# Designing a minibinder for the strands of an ImmA/IrrE peptidase

A tryptophan stands out on the strands of this target, an ImmA/IrrE family metallo-endopeptidase from Halobacillus. Around it lie other aromatic rings and charged side chains, facing a helical minibinder of 75 residues. All structures and outcomes here are computed, with each effect judged by comparing predicted interfaces rather than by experiment.

Target: MFYQFTTLESHIHDLLISLSIQTPNQLAIENIAEQLNIRVYDWEHSSEAVIYKGINRIFLQKQLDREERWETFGHELGHILLHCGSQLNLPTRFVKYQEWKADNFALHFCVPTFMLLQMNLPFKKSQAITEVAFTFGVTSEFASQRLQHLEKQWLGLLADQSFSQRAYRSNQVGEKFENYE

Starting binder: SAGRTLREAEAAMAEAASLLSDVAGGIPPDLDQLADLVDRHEAVIPLVKEIGDEETLARLRSYLHQLSKVGEANQ

Here is the predicted structure of the unmutated complex.
């Protein structure tokens, strides 16, 4: 069964490979930030990405535990890489959209699809969540959200492939199930 | 020396406080001064970290954030 990567998933795959990161144990803030020329500072207040004179800075709240720190770094990196710029003077609806984009980036960056698909996950959802959380150093809530997104994406692909496969049998010719209709 | 480093840190923060106060009062920042203050805070932070003055380090990082935010808003 072939999982088809979304545009975001493909971009994250290419990004991590360009940083020589292929396995979960290589997912580390300091190395990633250094290679991306991002300056990281721990401070007492809310985490935030700030871009000034072409220098990307991420301020991370000191009180975050290890898992929250990793997830928060992914969120702020999303603001930098997706160019979800300053939210000053933006309507609330656009601010929420930018936050959603950064959250969605973090979900896929902190638990990359190409690494997730290499796992032999247990069928029982609670056990799969625990394994993902441990492997990628994220909270159980974050791991649950990630697996929910993967499941929905995969179910959508299976429905499309099933429909394409039935139509292909009646029409002949094609290279992929999606293209066989 | 540690004394020189801490005096430089205090001078940079005092100038930052003055610039930020002016900006809060509606005075546009001097962009060259702003860039200089960002550079000075970033240069002194690792030196203060080595000294171990956690209170000064926290203040420096707070000013660096505020200066960078002003810079971001004005570019």
């Amino acid at each position: 069964m072939f999982y088809q990567f979304t545009t975001l998933e493909s971009h994250i795959h290419d990004l991590l490979i360009s940083l020589s990161i292929q396995t979960p144990n290589q997912l580390a803030i300091e190395n990633i930030a250094e290679q991306l020329n991002i300056r990281v500072y721990d401070w007492e207040h809310s985490s935030e990405a700030v871009i000034y004179k072409g220098i990307n800075r991420i301020f991370l709240q000191k009180q975050l535990d290890r898992e929250e720190r990793w997830e928060t770094f992914g969120h702020e990196l999303g603001h930098i890489l997706l160019h979800c710029g300053s939210q000053l003077n933006l309507p609330t609806r656009f601010v929420k959209y930018q936050e959603w984009k950064a959250d969605n980036f973090a979900l896929h960056f902190c638990v990359p699809t190409f690494m997730l698909l290499q796992m032999n996950l247990p069928f029982k959802k609670s056990q799969a969540i625990t394994e993902v959380a441990f492997t990628f150093g994220v909270t159980s809530e974050f791991a649950s959200q990630r697996l929910q997104h993967l499941e929905k994406q995969w179910l959508g692909l299976l429905a499309d492939q099933s429909f394409s496969q039935r139509a292909y049998r009646s029409n002949q010719v094609g290279e992929k199930f999606e293209n066989y209709e | 020396s540690a004394g020189r480093t801490l005096r430089e840190a205090e001078a940079a923060m005092a100038e930052a406080a003055s610039l930020l106060s002016d900006v809060a009062g509606g005075i546009p920042p001097d962009l060259d001064q702003l860039a200089d203050l960002v550079d000075r805070h970033e240069a002194v932070i690792p030196l203060v970290k080595e000294i171990g003055d956690e209170e000064t380090l926290a203040r420096l990082r707070s000013y660096l954030h505020q200066l960078s935010k002003v810079g971001e808003a004005n570019q």

The binder meets the target mainly through its second and third helices. Each candidate is built from and compared with the template, the best design so far.

## The aromatic patch and its surroundings

Problem: What happens when the binder's third helix takes His65 to Tyr and Glu72 to Arg?

Solution: The model finds this candidate about as likely to bind, so the template stays. Tyr65 keeps histidine's contacts with target Trp43, Phe59 and Glu48 and extends to Val50. Arg72, however, loses glutamate's contact with target Val50 and its hydrogen bond to the Ile51 backbone. Gains and losses may cancel.

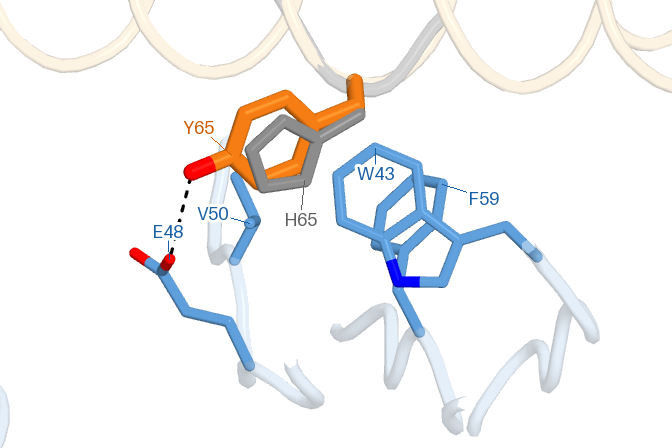
His65 to Tyr beside target Trp43, Glu48, Val50 and Phe59, with the old side chain gray, the new one orange and the target blue. Only one of the repeated predictions is pictured each time, with dashes for its possible hydrogen bonds; a bond that most other predictions lack is treated as absent in the text.

Problem: What if His65 to Tyr comes with Leu31 to Glu, in the second helix?

Solution: This pair is more likely to bind, by the model, and becomes the template. Tyr65 again spreads across the aromatic patch and hydrogen-bonds to target Glu48, while either residue at 31 only grazes target Tyr52. The larger ring is a plausible contributor, but neither mutation is tested alone.

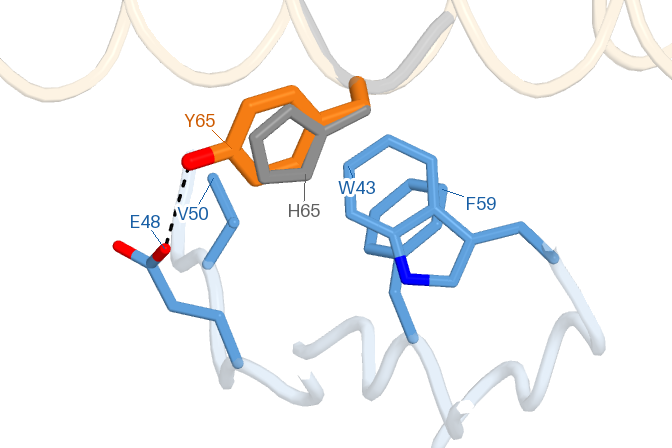
His65 to Tyr among target Trp43, Glu48, Val50 and Phe59.

Problem: How does the second helix respond to Glu31 to Leu and Ile45 to Val?

Solution: Predicted binding becomes far less likely. Residue 31 remains peripheral, and the smaller Val45 still rests against target Tyr41. The contacts do not explain so large a drop.

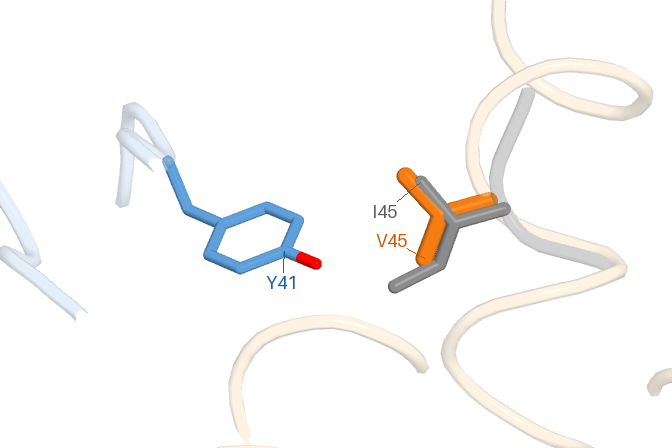
Ile45 to Val next to target Tyr41.

## The target's arginines and the flanking positions

Problem: What comes of Glu42 to Met in the second helix and Arg61 to Ala in the third?

Solution: The model rates the candidate far less likely to bind. Binder Glu42 forms salt bridges with target Arg39 and Arg57 and a hydrogen bond with Tyr41; neutral methionine merely leans on Arg39 and Ile55. Ala61 also gives up arginine's hydrogen bond to the backbone of target Asp42, so either change could contribute.

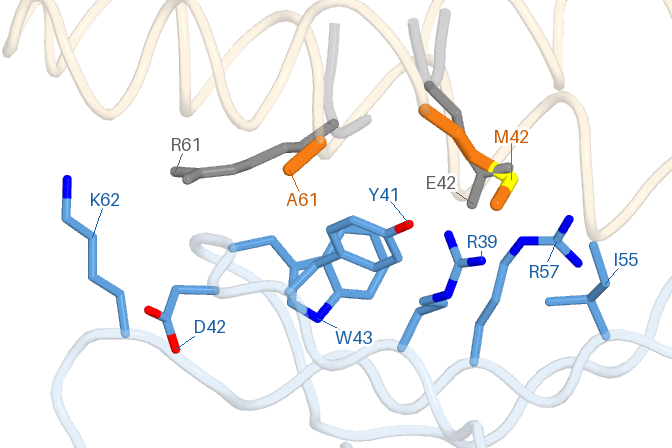
Glu42 to Met and Arg61 to Ala near target Arg39, Tyr41, Asp42 and Arg57.

Problem: How about Glu42 to Leu with Glu54 to His, in the third helix?

Solution: Binding is much less likely in the prediction, which cannot place the binder reliably. Binder Glu54 hardly reaches the target in the template, making the lost charge at 42 the stronger suspect.

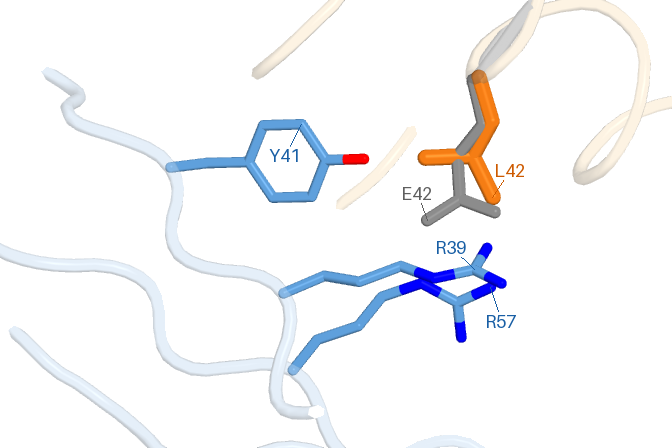
Glu42 to Leu, laid onto the template's pose, by target Arg39, Tyr41 and Arg57.

Problem: What does Glu42 to Arg do alone?

Solution: It leaves the binder far less likely to bind, by the model, and no dependable arrangement emerges. A positive side chain facing target Arg39 and Arg57 presumably turns attraction into repulsion.

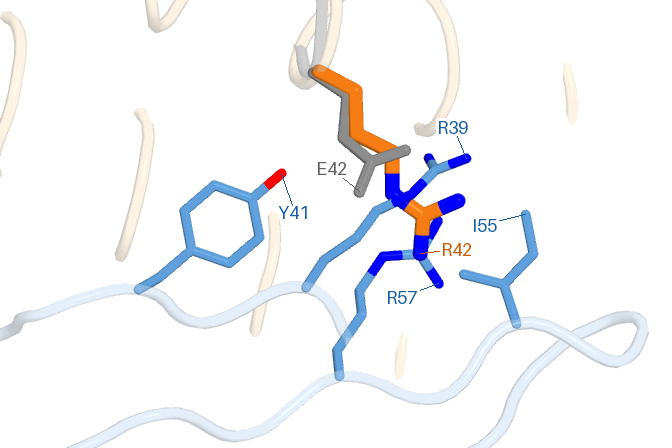
Glu42 to Arg, laid onto the template's pose, facing target Arg39, Tyr41 and Arg57.

Problem: How does the third helix fare with Arg61 to Trp and Glu72 to Trp?

Solution: The modelled chance of binding falls sharply, and the binder's position becomes uncertain. Both original residues hydrogen-bond to the target backbone, at Asp42 and Ile51 respectively. Bulky rings may disrupt that fit, though their effects cannot be separated.

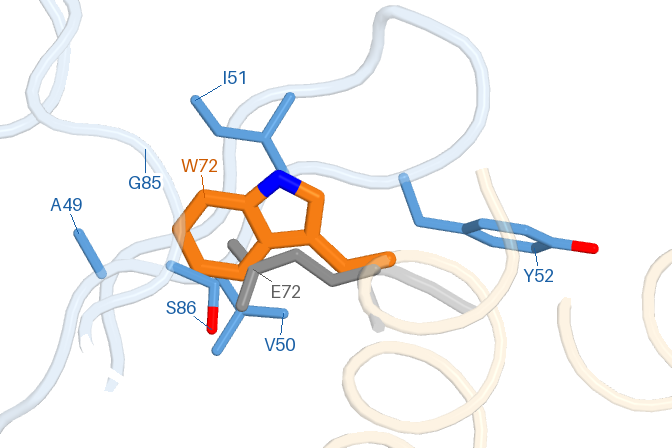
Glu72 to Trp near target Val50, Ile51 and Tyr52.

Problem: What follows from Gly71 to Glu, late in the third helix?

Solution: This candidate is far less likely to bind, according to the model, and has no trustworthy placement. Gly71 just brushes target Tyr52, so there may be little room for a side chain, especially a charged one.

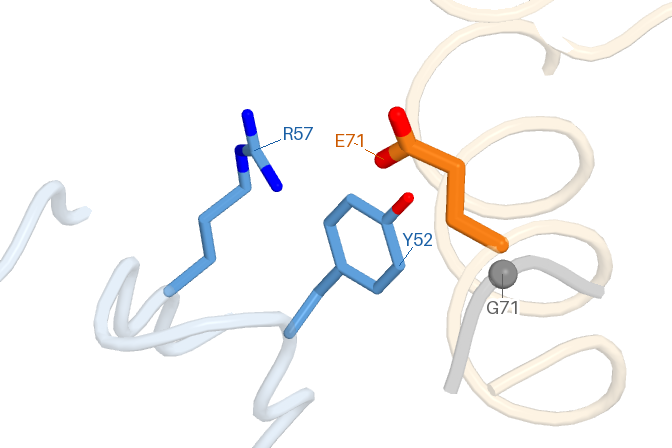
Gly71 to Glu beside target Tyr52 and Arg57.

Problem: What is the effect of Arg61 to Thr?

Solution: The model makes this candidate more likely to bind, and it joins Glu31 and Tyr65 in the template. Arginine's backbone hydrogen bond goes, but so does a positive charge near target Lys62, and threonine nestles against target Phe59. Less repulsion and new packing probably outweigh the loss. Alanine and tryptophan also remove the charge, but their companion mutations could mask any benefit.

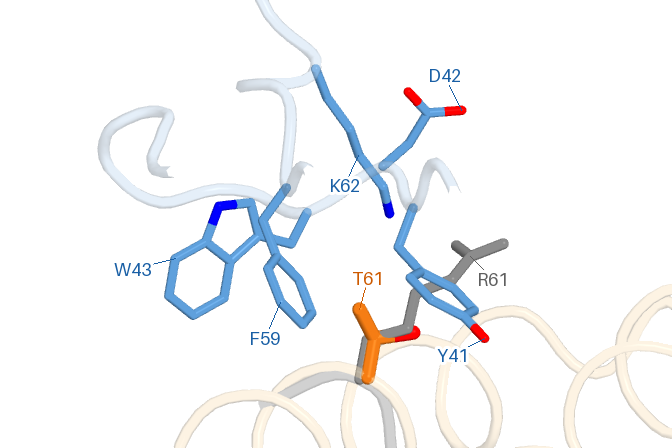
Arg61 to Thr near target Asp42, Phe59 and Lys62.

## Along the two contacting helices

Problem: What do Tyr65 to Arg and Lys69 to Pro do to the third helix?

Solution: Together they make binding far less likely in the model, which finds no convincing fit. The tyrosine ring is gone, as is Lys69's salt bridge to target Glu48. Proline may also distort the helix.

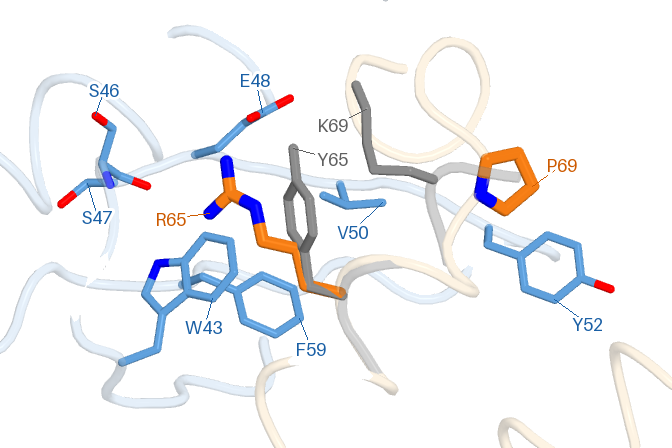
Tyr65 to Arg and Lys69 to Pro, laid onto the template's pose, near target Trp43, Glu48, Val50 and Phe59.

Problem: Does His41 to Phe, in the binder's second helix, matter?

Solution: The predicted likelihood of binding hardly moves, and the template is unchanged. Neither side chain makes lasting contact with the target.

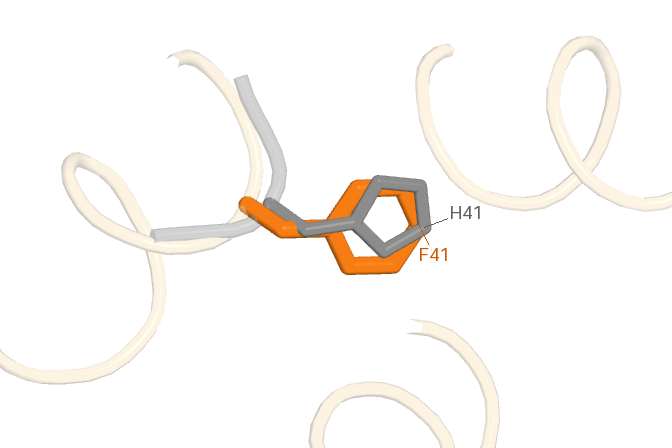
His41 to Phe, with no target residue close enough to be drawn.

Problem: What if Tyr65 to Arg is paired with Lys69 to Glu?

Solution: By the model, the result is much less likely to bind. Arg65 forms a salt bridge with target Glu48 and still touches Trp43 and Phe59, but loses Val50. Glu69 swaps lysine's attraction to Glu48 for a like charge. The new bridge apparently cannot offset these changes.

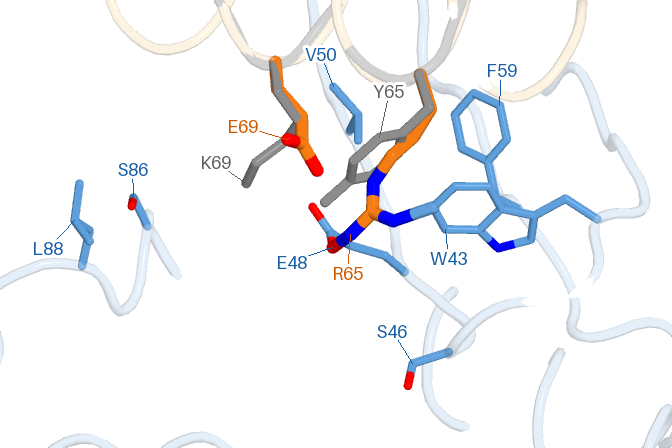
Tyr65 to Arg and Lys69 to Glu around target Trp43, Glu48, Val50 and Phe59.

Problem: How does Ser62 to Leu, in the binder's third helix, compare?

Solution: It is about equally likely to bind, by the model, and is not kept. Leucine lies against target Trp43, which serine only skims, but the added contact brings no clear advantage.

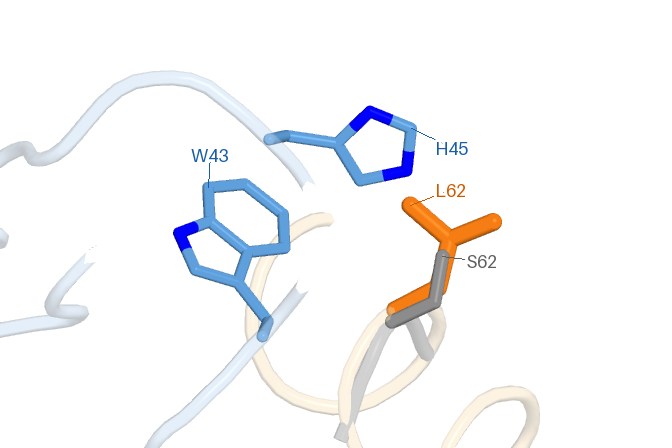
Ser62 to Leu beside target Trp43 and His45.

Problem: What results from Glu42 to Leu with Gly71 to Lys?

Solution: The candidate is far less likely to bind in the prediction, and its placement is unreliable. Leucine cannot pair with the target's arginines, and lysine may crowd target Tyr52. Either could be responsible.

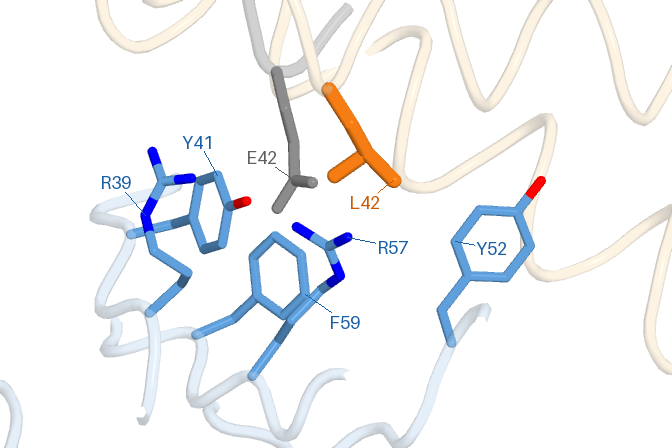
Glu42 to Leu, with target Arg39, Tyr41, Tyr52, Arg57 and Phe59.

Problem: What about Leu64 to Ile and Ser68 to Thr in the third helix?

Solution: The model sees little difference in the chance of binding, so the template stands. Ile64 keeps leucine's contacts with target Tyr41 and Phe59, while residue 68 shifts from target Val50 to Tyr52 and Arg57.

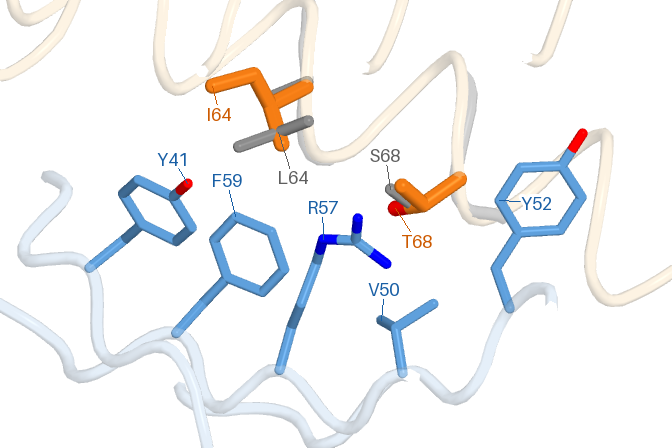
Leu64 to Ile and Ser68 to Thr against target Tyr41, Val50, Tyr52, Arg57 and Phe59.

Problem: What happens with Glu42 to Asn?

Solution: Binding becomes far less likely, by the model. Asparagine keeps the hydrogen bond to target Tyr41 but loses the salt bridges, and binder Leu64 and Ser68 slip off target Phe59 and Val50. Since every replacement tried at 42 lacks a negative charge, that charge seems important, perhaps along with glutamate's reach.

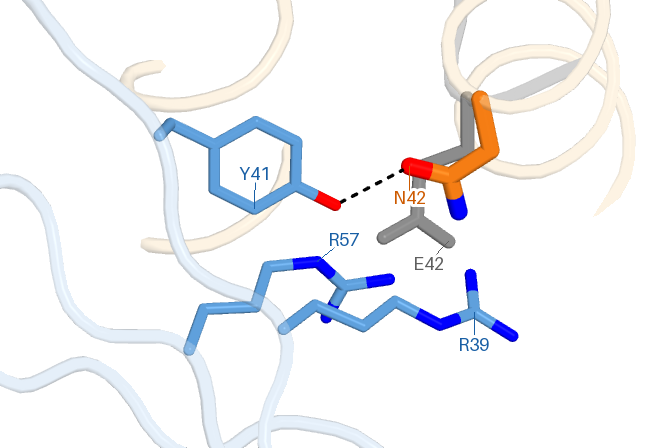
Glu42 to Asn near target Arg39, Tyr41 and Arg57.

## The whole interface

The best design carries Leu31 to Glu, Arg61 to Thr and His65 to Tyr. Its interface is confidently predicted, and the model finds it far more likely to bind than the starting design.

Final binder: SAGRTLREAEAAMAEAASLLSDVAGGIPPDEDQLADLVDRHEAVIPLVKEIGDEETLARLTSYLYQLSKVGEANQ

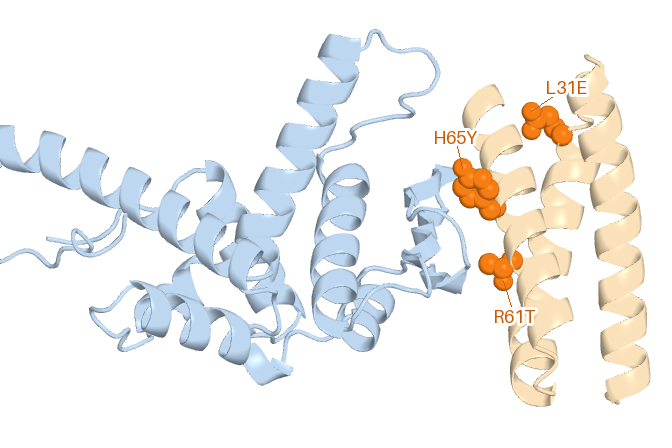
The final complex, with the target pale blue, the binder pale orange and the mutated side chains as orange spheres.

The predictions favor glutamate at binder position 42, facing target Arg39, Arg57 and Tyr41. On the third helix they favor compact, uncharged Thr61 against target Phe59, Tyr65 across the Trp43 patch, Lys69 opposite Glu48, and Glu72 at the Ile51 backbone, though only threonine's contribution is isolated. Hydrophobic binder residues complete the surface: Leu34 and Val38 on target Tyr52, Ile45 on Tyr41, and leucine or isoleucine at 64 on Tyr41 and Phe59.

The same predictions argue against neutralizing or reversing the charge at binder position 42, putting long charged side chains in place of Gly71, or replacing Tyr65 and Lys69 together.